# Mutating a nanobody against a Rhodobacterales DUF1330 protein

The target was a DUF1330 domain-containing protein from Rhodobacterales.

Target sequence: MTALIVARFDVKNAEKMNAYATAAGPTVLAHGGEFVAMGEKVGALVGEEEKQSVAMVRFPDVASAKTWFASPEYTACKSLREEAAEMQFTLYETD

Starting nanobody, numbered sequentially rather than by an antibody scheme: QVQLVESGGRLVQTGGSLRLSCAASGDLAFLIGMGWFRQAPGKEREFVAAIQRFEPKAYYADSVAGRFTISRDNAKNTVALQMNSLKPEDTAIYYCAATRSLDPSEPYRYWGQGTQVTVSS

Computed backbone of the complex, before any changes:
């Protein structure tokens, strides 16, 4: 069983979003994460989705994803994340 | 959006060296890979080198491996291509390119205007 984090977000500051990605991206890889997909909303097909952007990250398991999210190196990115975008992360267990 | 601007192309002699630079600007947060492609007259555009954003992992075409080095400065949002031991066959327009794709072999979506490199005999 692997884990998938789906991040849905609206960018507030493009420069800070780039800085956040630069700081946070290596922390994902250090915990065995891998970037699966990134995209921009074209429209909702069923239901509503208010966020304009999505990113998907896979981890080897749920424990790895939780360890990454709670890690000191990722936690250090929290204030930059909050300045960069309105973000919602959801953790899923997958095959 | 994303803008890529190349610089550094010029005329050099066989055996010489040249450094190309690519400056990226705009909505960069989603870019995972950056790289260099080239197109010689009458030929299709071909891959030269690519580098991942978050790890120092670089990929090279067999024809340039050992002679070219790609590097990336994330703080300056630049990518450079150091080209050593240049040959006439390296003559081409060199394009900087960027992608959101995590597979370095997938088509790149963002392209610069290109910079001419000419290697004379």
């Amino acid at each position: 069983m692997t884990a998938l984090i789906v991040a849905r977000f609206d960018v507030k500051n493009a420069e800070k979003m780039n800085a956040y990605a630069t700081a946070a991206g290596p922390t994902v890889l250090a915990h065995g994460g891998e970037f699966v997909a990134m995209g921009e909303k074209v429209g909702a097909l069923v239901g509503e989705e208010e966020k304009q952007s999505v990113a998907m990250v896979r981890f080897p398991d749920v424990a790895s994803a939780k360890t990454w999210f709670a890690s000191p190196e990722y936690t250090a990115c929290k204030s930059l994340r909050e300045e960069a975008a309105e973000m919602q992360f959801t953790l899923y267990e997958t095959d | 959006q994303v803008q890529l601007v190349e610089s550094g192309g010029r005329l050099v002699q066989t055996g010489g060296s040249l450094r190309l630079s690519c400056a990226a600007s705009g909505d960069l947060a989603f870019l995972i890979g950056m790289g260099w492609f080239r197109q010689a007259p009458g030929k299709e555009r071909e891959f030269v080198a690519a580098i991942q954003r978050f790890e120092p992992k670089a990929y090279y075409a067999d024809s340039v491996a050992g002679r070219f080095t790609i590097s990336r400065d994330n703080a300056k949002n630049t990518v450079a291509l150091q080209m050593n031991s240049l040959k006439p066959e390296d003559t081409a327009i060199y394009y900087c390119a960027a992608t959101r794709s995590l597979d370095p072999s997938e088509p790149y979506r963002y392209w610069g205007q290109g910079t001419q490199v000419t290697v004379s005999s």

All structures and changes in binding described here were predicted, not measured.

Candidate 1. With Arg100Leu in place, the binder was predicted to bind worse than the starting design, which remained the current lead. Arg100, in CDR3, had only grazed target Glu40, and the variant could not be placed on the target reliably. Losing a positive charge near that acidic residue may have mattered more than so light a contact suggested.

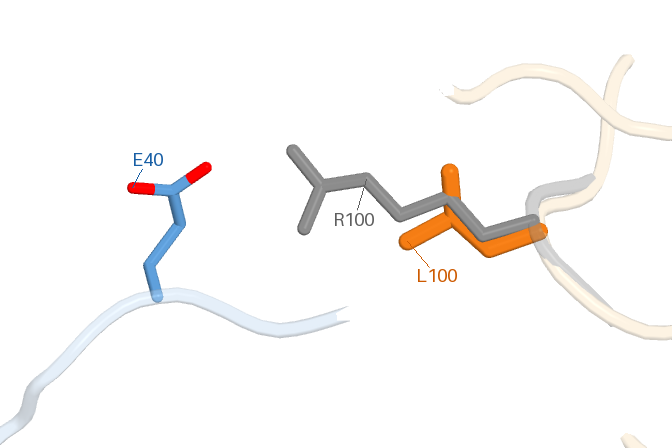
Arg100Leu overlaid on the earlier pose near target Glu40, with the old side chain gray, the new one orange and target residues blue. Only one of the repeated predictions is pictured each time, with dashes for its possible hydrogen bonds; the text counts only contacts that most of the models share.

Candidate 2. Following Phe30His/Arg100Tyr/Leu102Met, binding was expected to be weaker than with the current lead. Phe30 in CDR1 had rested against target Phe9, Glu40 and Ser53, and Leu102 in CDR3 against target Phe35 and Val36. No dependable pose emerged. A more polar ring at 30, a lost charge at 100 or a more flexible chain at 102 could each have contributed.

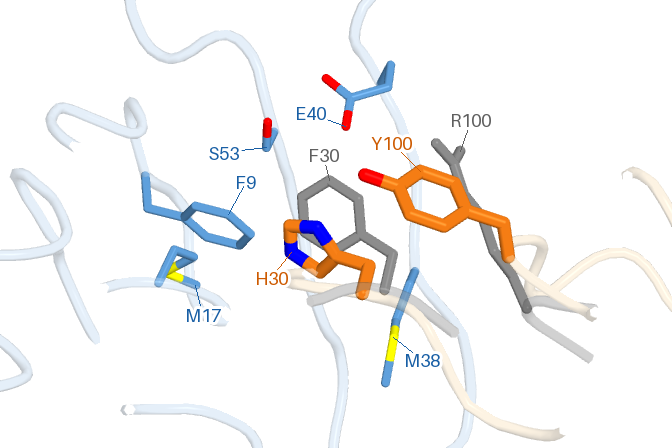
Phe30His and Arg100Tyr overlaid on the earlier pose, with target Phe9, Met17, Met38, Glu40 and Ser53.

Candidate 3. The Ala29His/Phe30Arg/Glu55Leu variant's predicted affinity fell below the current lead's. Ala29 in CDR1 had sat against target Met17, and Glu55 in CDR2 against target Leu29. The new contacts were uncertain, but histidine may have crowded alanine's small space, while arginine would have brought charge toward the target's nonpolar Phe9.

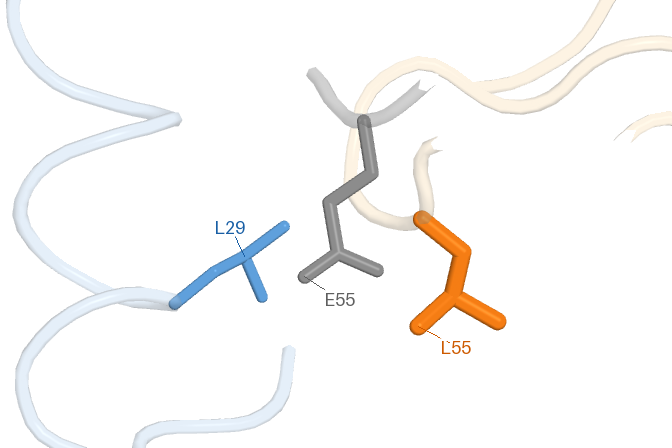
Glu55Leu overlaid on the earlier pose beside target Leu29.

Candidate 4. Taken as a whole, Leu28Phe/Glu55Met/Leu102Glu was modelled as binding less tightly than the current lead. Leu28 in CDR1 had contacted target Asn18, and Glu55 target Leu29; the variant had no trustworthy pose. A carboxylate at 102 seemed a poor partner for target Phe35 and Val36, although its effect was not isolated.

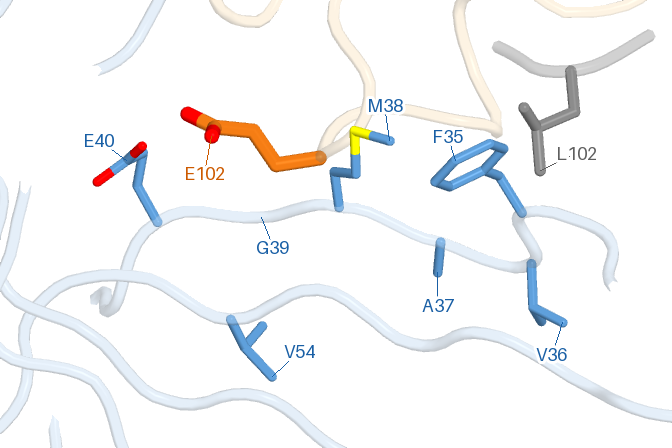
Leu102Glu overlaid on the earlier pose, with target Phe35 through Glu40 and Val54.

Candidate 5. With Phe30Arg/Glu55Gly/Thr99Asn in place, computed binding was worse than the current lead's. Thr99 in CDR3 had made no lasting contact, whereas the other two residues had both lain against the target. The variant's placement was unclear. Arginine again replaced a hydrophobic ring, and glycine removed the side chain beside target Leu29, perhaps also loosening CDR2.

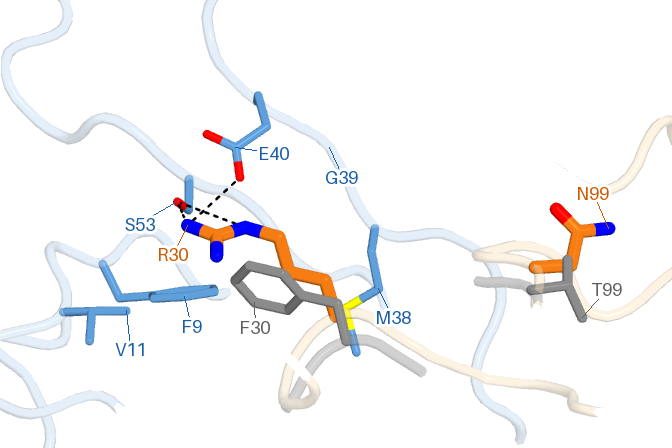
Phe30Arg and Thr99Asn with target residues including Phe9, Val11, Met38 and Glu40.

Candidate 6. Following Phe30Met, the target was predicted to be bound about as well as by the current lead. Methionine kept the contact with target Glu40 but exchanged Phe9 and Ser53 for Met38 and Gly39. A flexible nonpolar chain could apparently stand in for the ring by settling differently on the target's strands. The lead stayed unchanged.

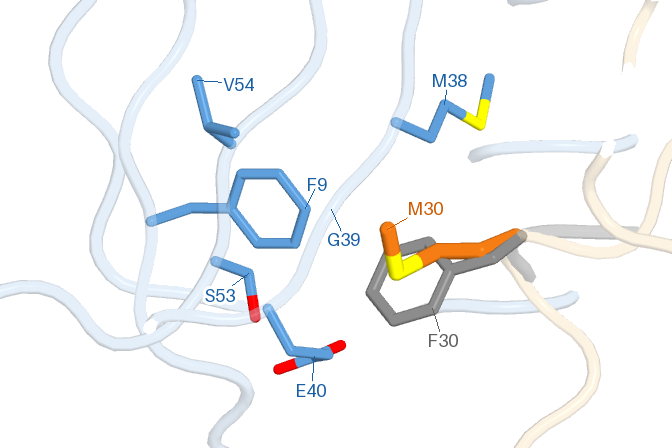
Phe30Met among target Phe9, Met38, Gly39, Glu40, Ser53 and Val54.

Candidate 7. The Phe54Ser variant's modelled affinity sank below that of the current lead. Phe54 in CDR2 had bridged the target's helical Ala21, Gly25 and Pro26 and its strand residue Phe35. Small residues on a helix leave room for a ring to lie close. Serine was probably too short and polar to cover that surface, and no reliable pose was found.

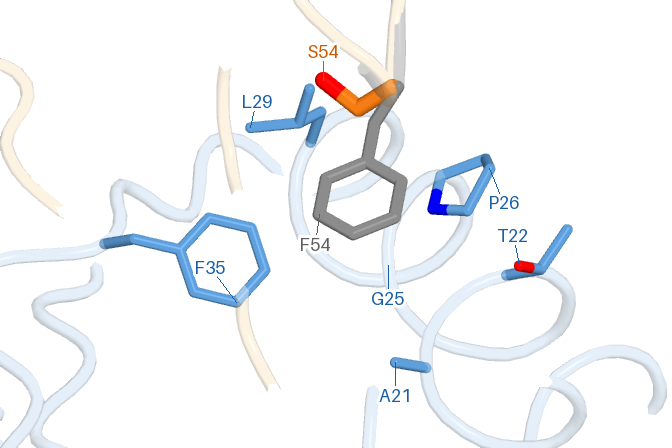
Phe54Ser overlaid on the earlier pose, with target Ala21, Thr22, Gly25, Pro26, Leu29 and Phe35.

Candidate 8. Taken together, Phe30Met/Ile32Leu/Lys57Arg gave tighter predicted binding, and this variant became the current lead. Met30 again met target Met38, Gly39 and Glu40. In CDR1, Ile32 had reached only target Met38, while Leu32 also reached Phe35. Neither residue at CDR2 position 57 held a steady contact, and binder Leu102 lost touch with target Val36. Since Phe30Met alone had been neutral, leucine's wider packing was a plausible explanation, but Arg57 or the combination could not be excluded.

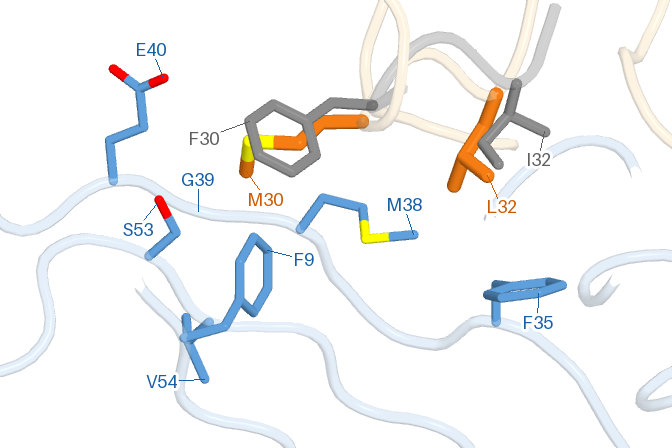
Phe30Met and Ile32Leu with target residues including Phe9, Phe35, Met38, Gly39 and Glu40.

Candidate 9. With Met30Leu/Arg53Ser/Arg100Asn in place, the binder was expected to bind far worse than the current lead. Arg53 in CDR2 had hydrogen-bonded to target Asn18 and Thr22, while Arg100 had brushed the Met38 to Glu40 stretch of the target where binder Met30 lay. The variant's pose was unresolved. Serine probably lacked the reach for those bonds, though losing two positive charges and introducing a branch at 30 may also have counted.

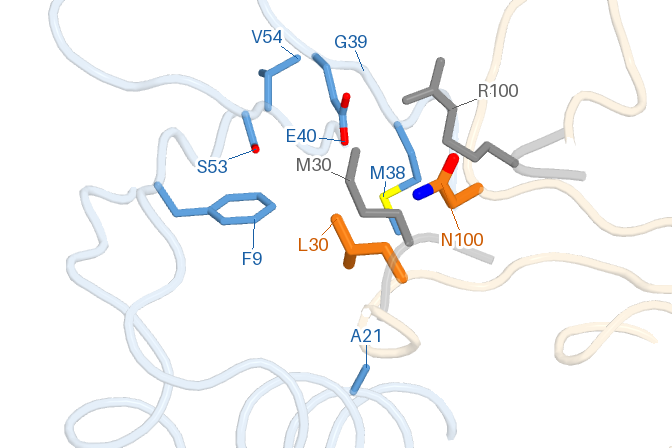
Met30Leu and Arg100Asn overlaid on the earlier pose, with target residues including Phe9, Met38, Gly39 and Glu40.

Candidate 10. Following Leu102Ile, predicted binding improved on the current lead, and the mutation was kept. Leucine had packed against target Phe35, whereas isoleucine only skimmed it, so the contacts did not explain the gain. Branching closer to the backbone might have steadied CDR3.

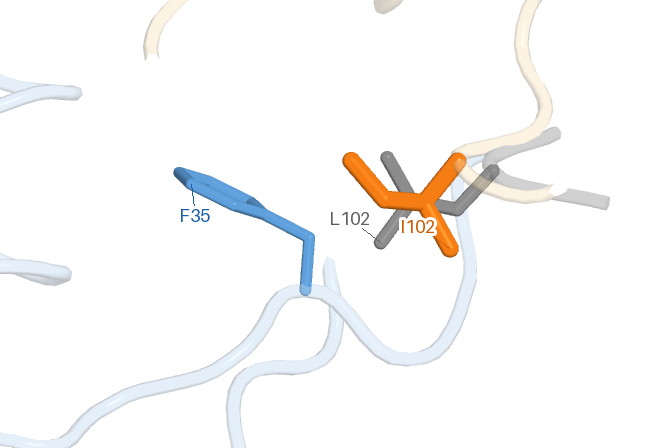
Leu102Ile beside target Phe35.

Candidate 11. The Ala29His/Leu32Ile/Phe54Gln variant's computed affinity dropped far below the current lead's. Ala29 had contacted target Met17, Leu32 target Phe35 and Met38, and Phe54 its earlier patch plus target Leu29. No convincing pose remained. Trading the ring for a polar side chain echoed Phe54Ser, but the two CDR1 mutations could have shared the cost.

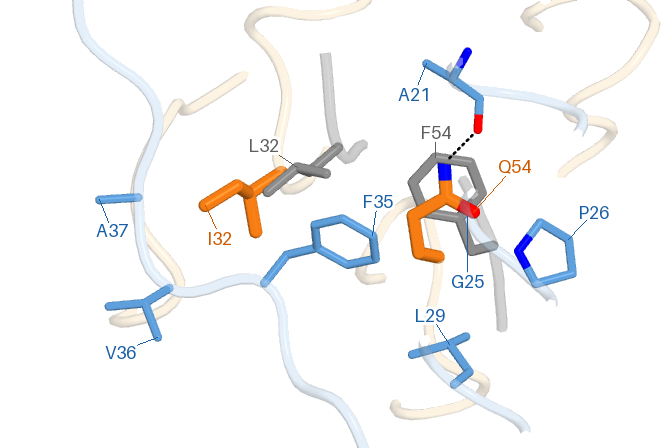
Phe54Gln and Leu32Ile with target residues including Ala21, Gly25, Pro26, Leu29 and Phe35.

Candidate 12. Taken alone, Glu55Phe was predicted to give looser binding than the current lead. Both side chains leaned on target Leu29, so the ring gained no new partner. The contacts left the loss unexplained; glutamate may have suited a partly exposed position better.

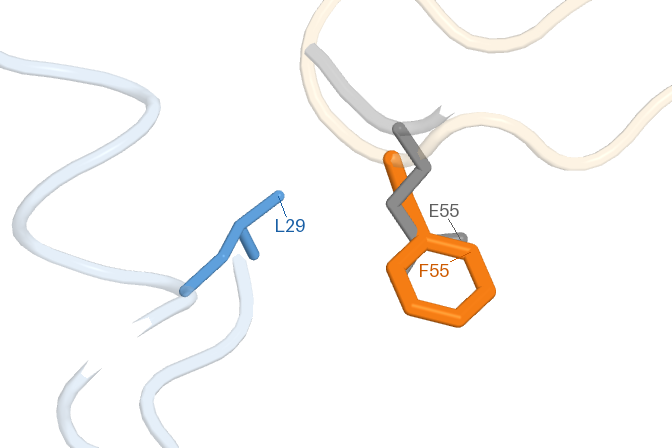
Glu55Phe beside target Leu29.

Candidate 13. With Gly26Leu/Asp27Glu/Arg53Glu in place, modelled binding was far worse than the current lead's. Gly26 and Asp27 in CDR1 had made only glancing contact with target Ala14, and the variant could not be positioned with confidence. Glutamate could not donate the hydrogen bonds that Arg53 had made to target Asn18 and Thr22. That was a likely cost, though replacing glycine might also have strained CDR1.

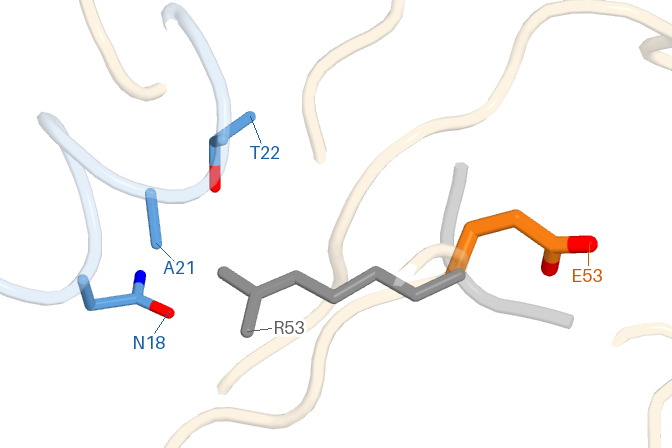
Arg53Glu with target Asn18, Ala21 and Thr22.

Candidate 14. Following Leu28Ile, the target was expected to be bound better than by the current lead, and the mutation was carried forward. Isoleucine kept leucine's contact with target Asn18, and binder Ala29 now reached Asn18 too. The altered branching may have seated this part of CDR1 more snugly against the helix.

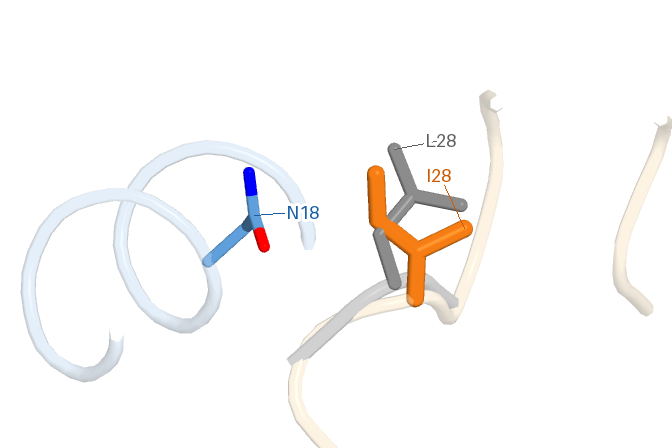
Leu28Ile beside target Asn18.

Candidate 15. The Ile102Pro variant's predicted affinity rose above that of the current lead, which it replaced. Ile102 had by then settled against target Phe35; proline contacted both Phe35 and Val36. The starting leucine had touched that same pair, so proline's advantage may also have come from its ring restricting the CDR3 backbone.

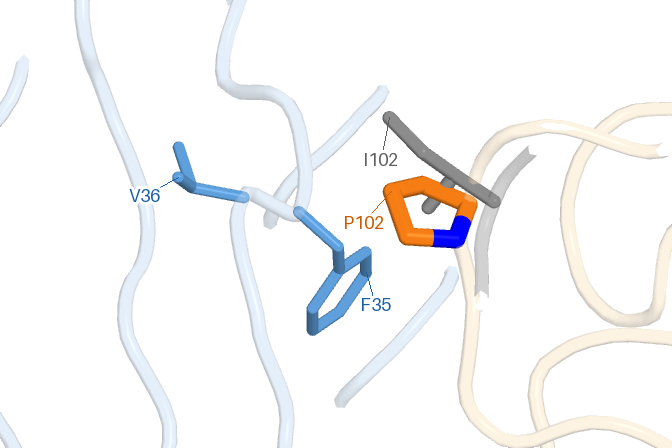
Ile102Pro with target Phe35 and Val36.

Candidate 16. On its own, Met30His was computed to weaken binding relative to the current lead, and it was not kept. Met30 had lain against target Phe9, Met38, Gly39 and Ser53 in that lead, but histidine retained only Phe9 and Met38. Its rigid, polar ring probably suited this largely nonpolar patch less well.

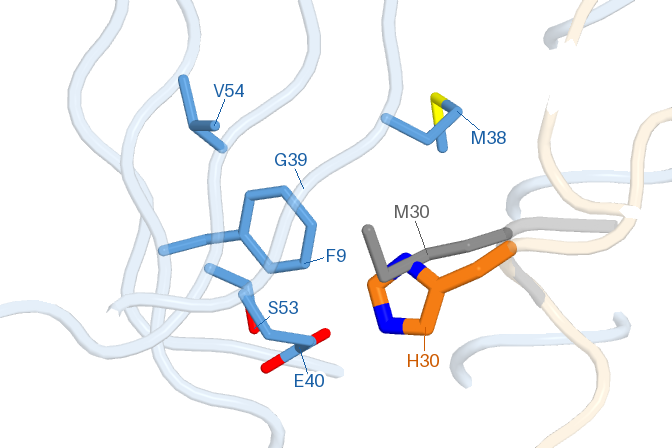
Met30His among target Phe9, Met38, Gly39, Glu40, Ser53 and Val54.

The best design overall was candidate 15, carrying Leu28Ile/Phe30Met/Ile32Leu/Lys57Arg/Leu102Pro. It was predicted to bind far better than the starting nanobody, and its interface was modelled with confidence.

Final sequence: QVQLVESGGRLVQTGGSLRLSCAASGDIAMLLGMGWFRQAPGKEREFVAAIQRFEPRAYYADSVAGRFTISRDNAKNTVALQMNSLKPEDTAIYYCAATRSPDPSEPYRYWGQGTQVTVSS

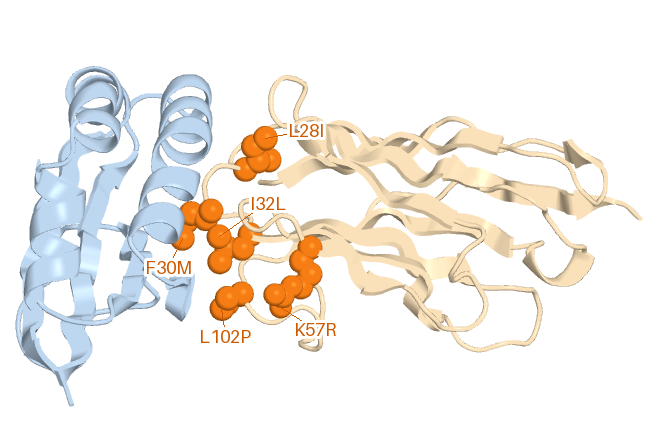
The whole final complex, with the target pale blue, the binder pale orange and side chains that differ from the start as orange spheres.

Against the target's strands, the predictions favored nonpolar binder residues of particular shapes: methionine or phenylalanine at 30 near target Phe9, and proline over isoleucine over leucine at 102 against target Phe35 and Val36. Leu32 spanned target Phe35 and Met38, though neither it nor Arg57 was tested alone. Along the helical surface, they favored isoleucine at 28 and a small alanine at 29 beside target Met17 and Asn18, the aromatic Phe54 over target Ala21, Gly25 and Pro26, and the long donor Arg53 bonding to target Asn18 and Thr22. The binder's framework Asn77 also hydrogen-bonded to Asn18.

The predictions disfavored histidine at binder position 30, serine at 54, phenylalanine at 55 and leucine in place of Arg100, which finally rested on target Met38. Replacing Arg53 or enlarging Ala29 also accompanied losses, though only alongside other mutations. Overall, they favored reshaping existing hydrophobic contacts while keeping the charged residues at 53, 55 and 100.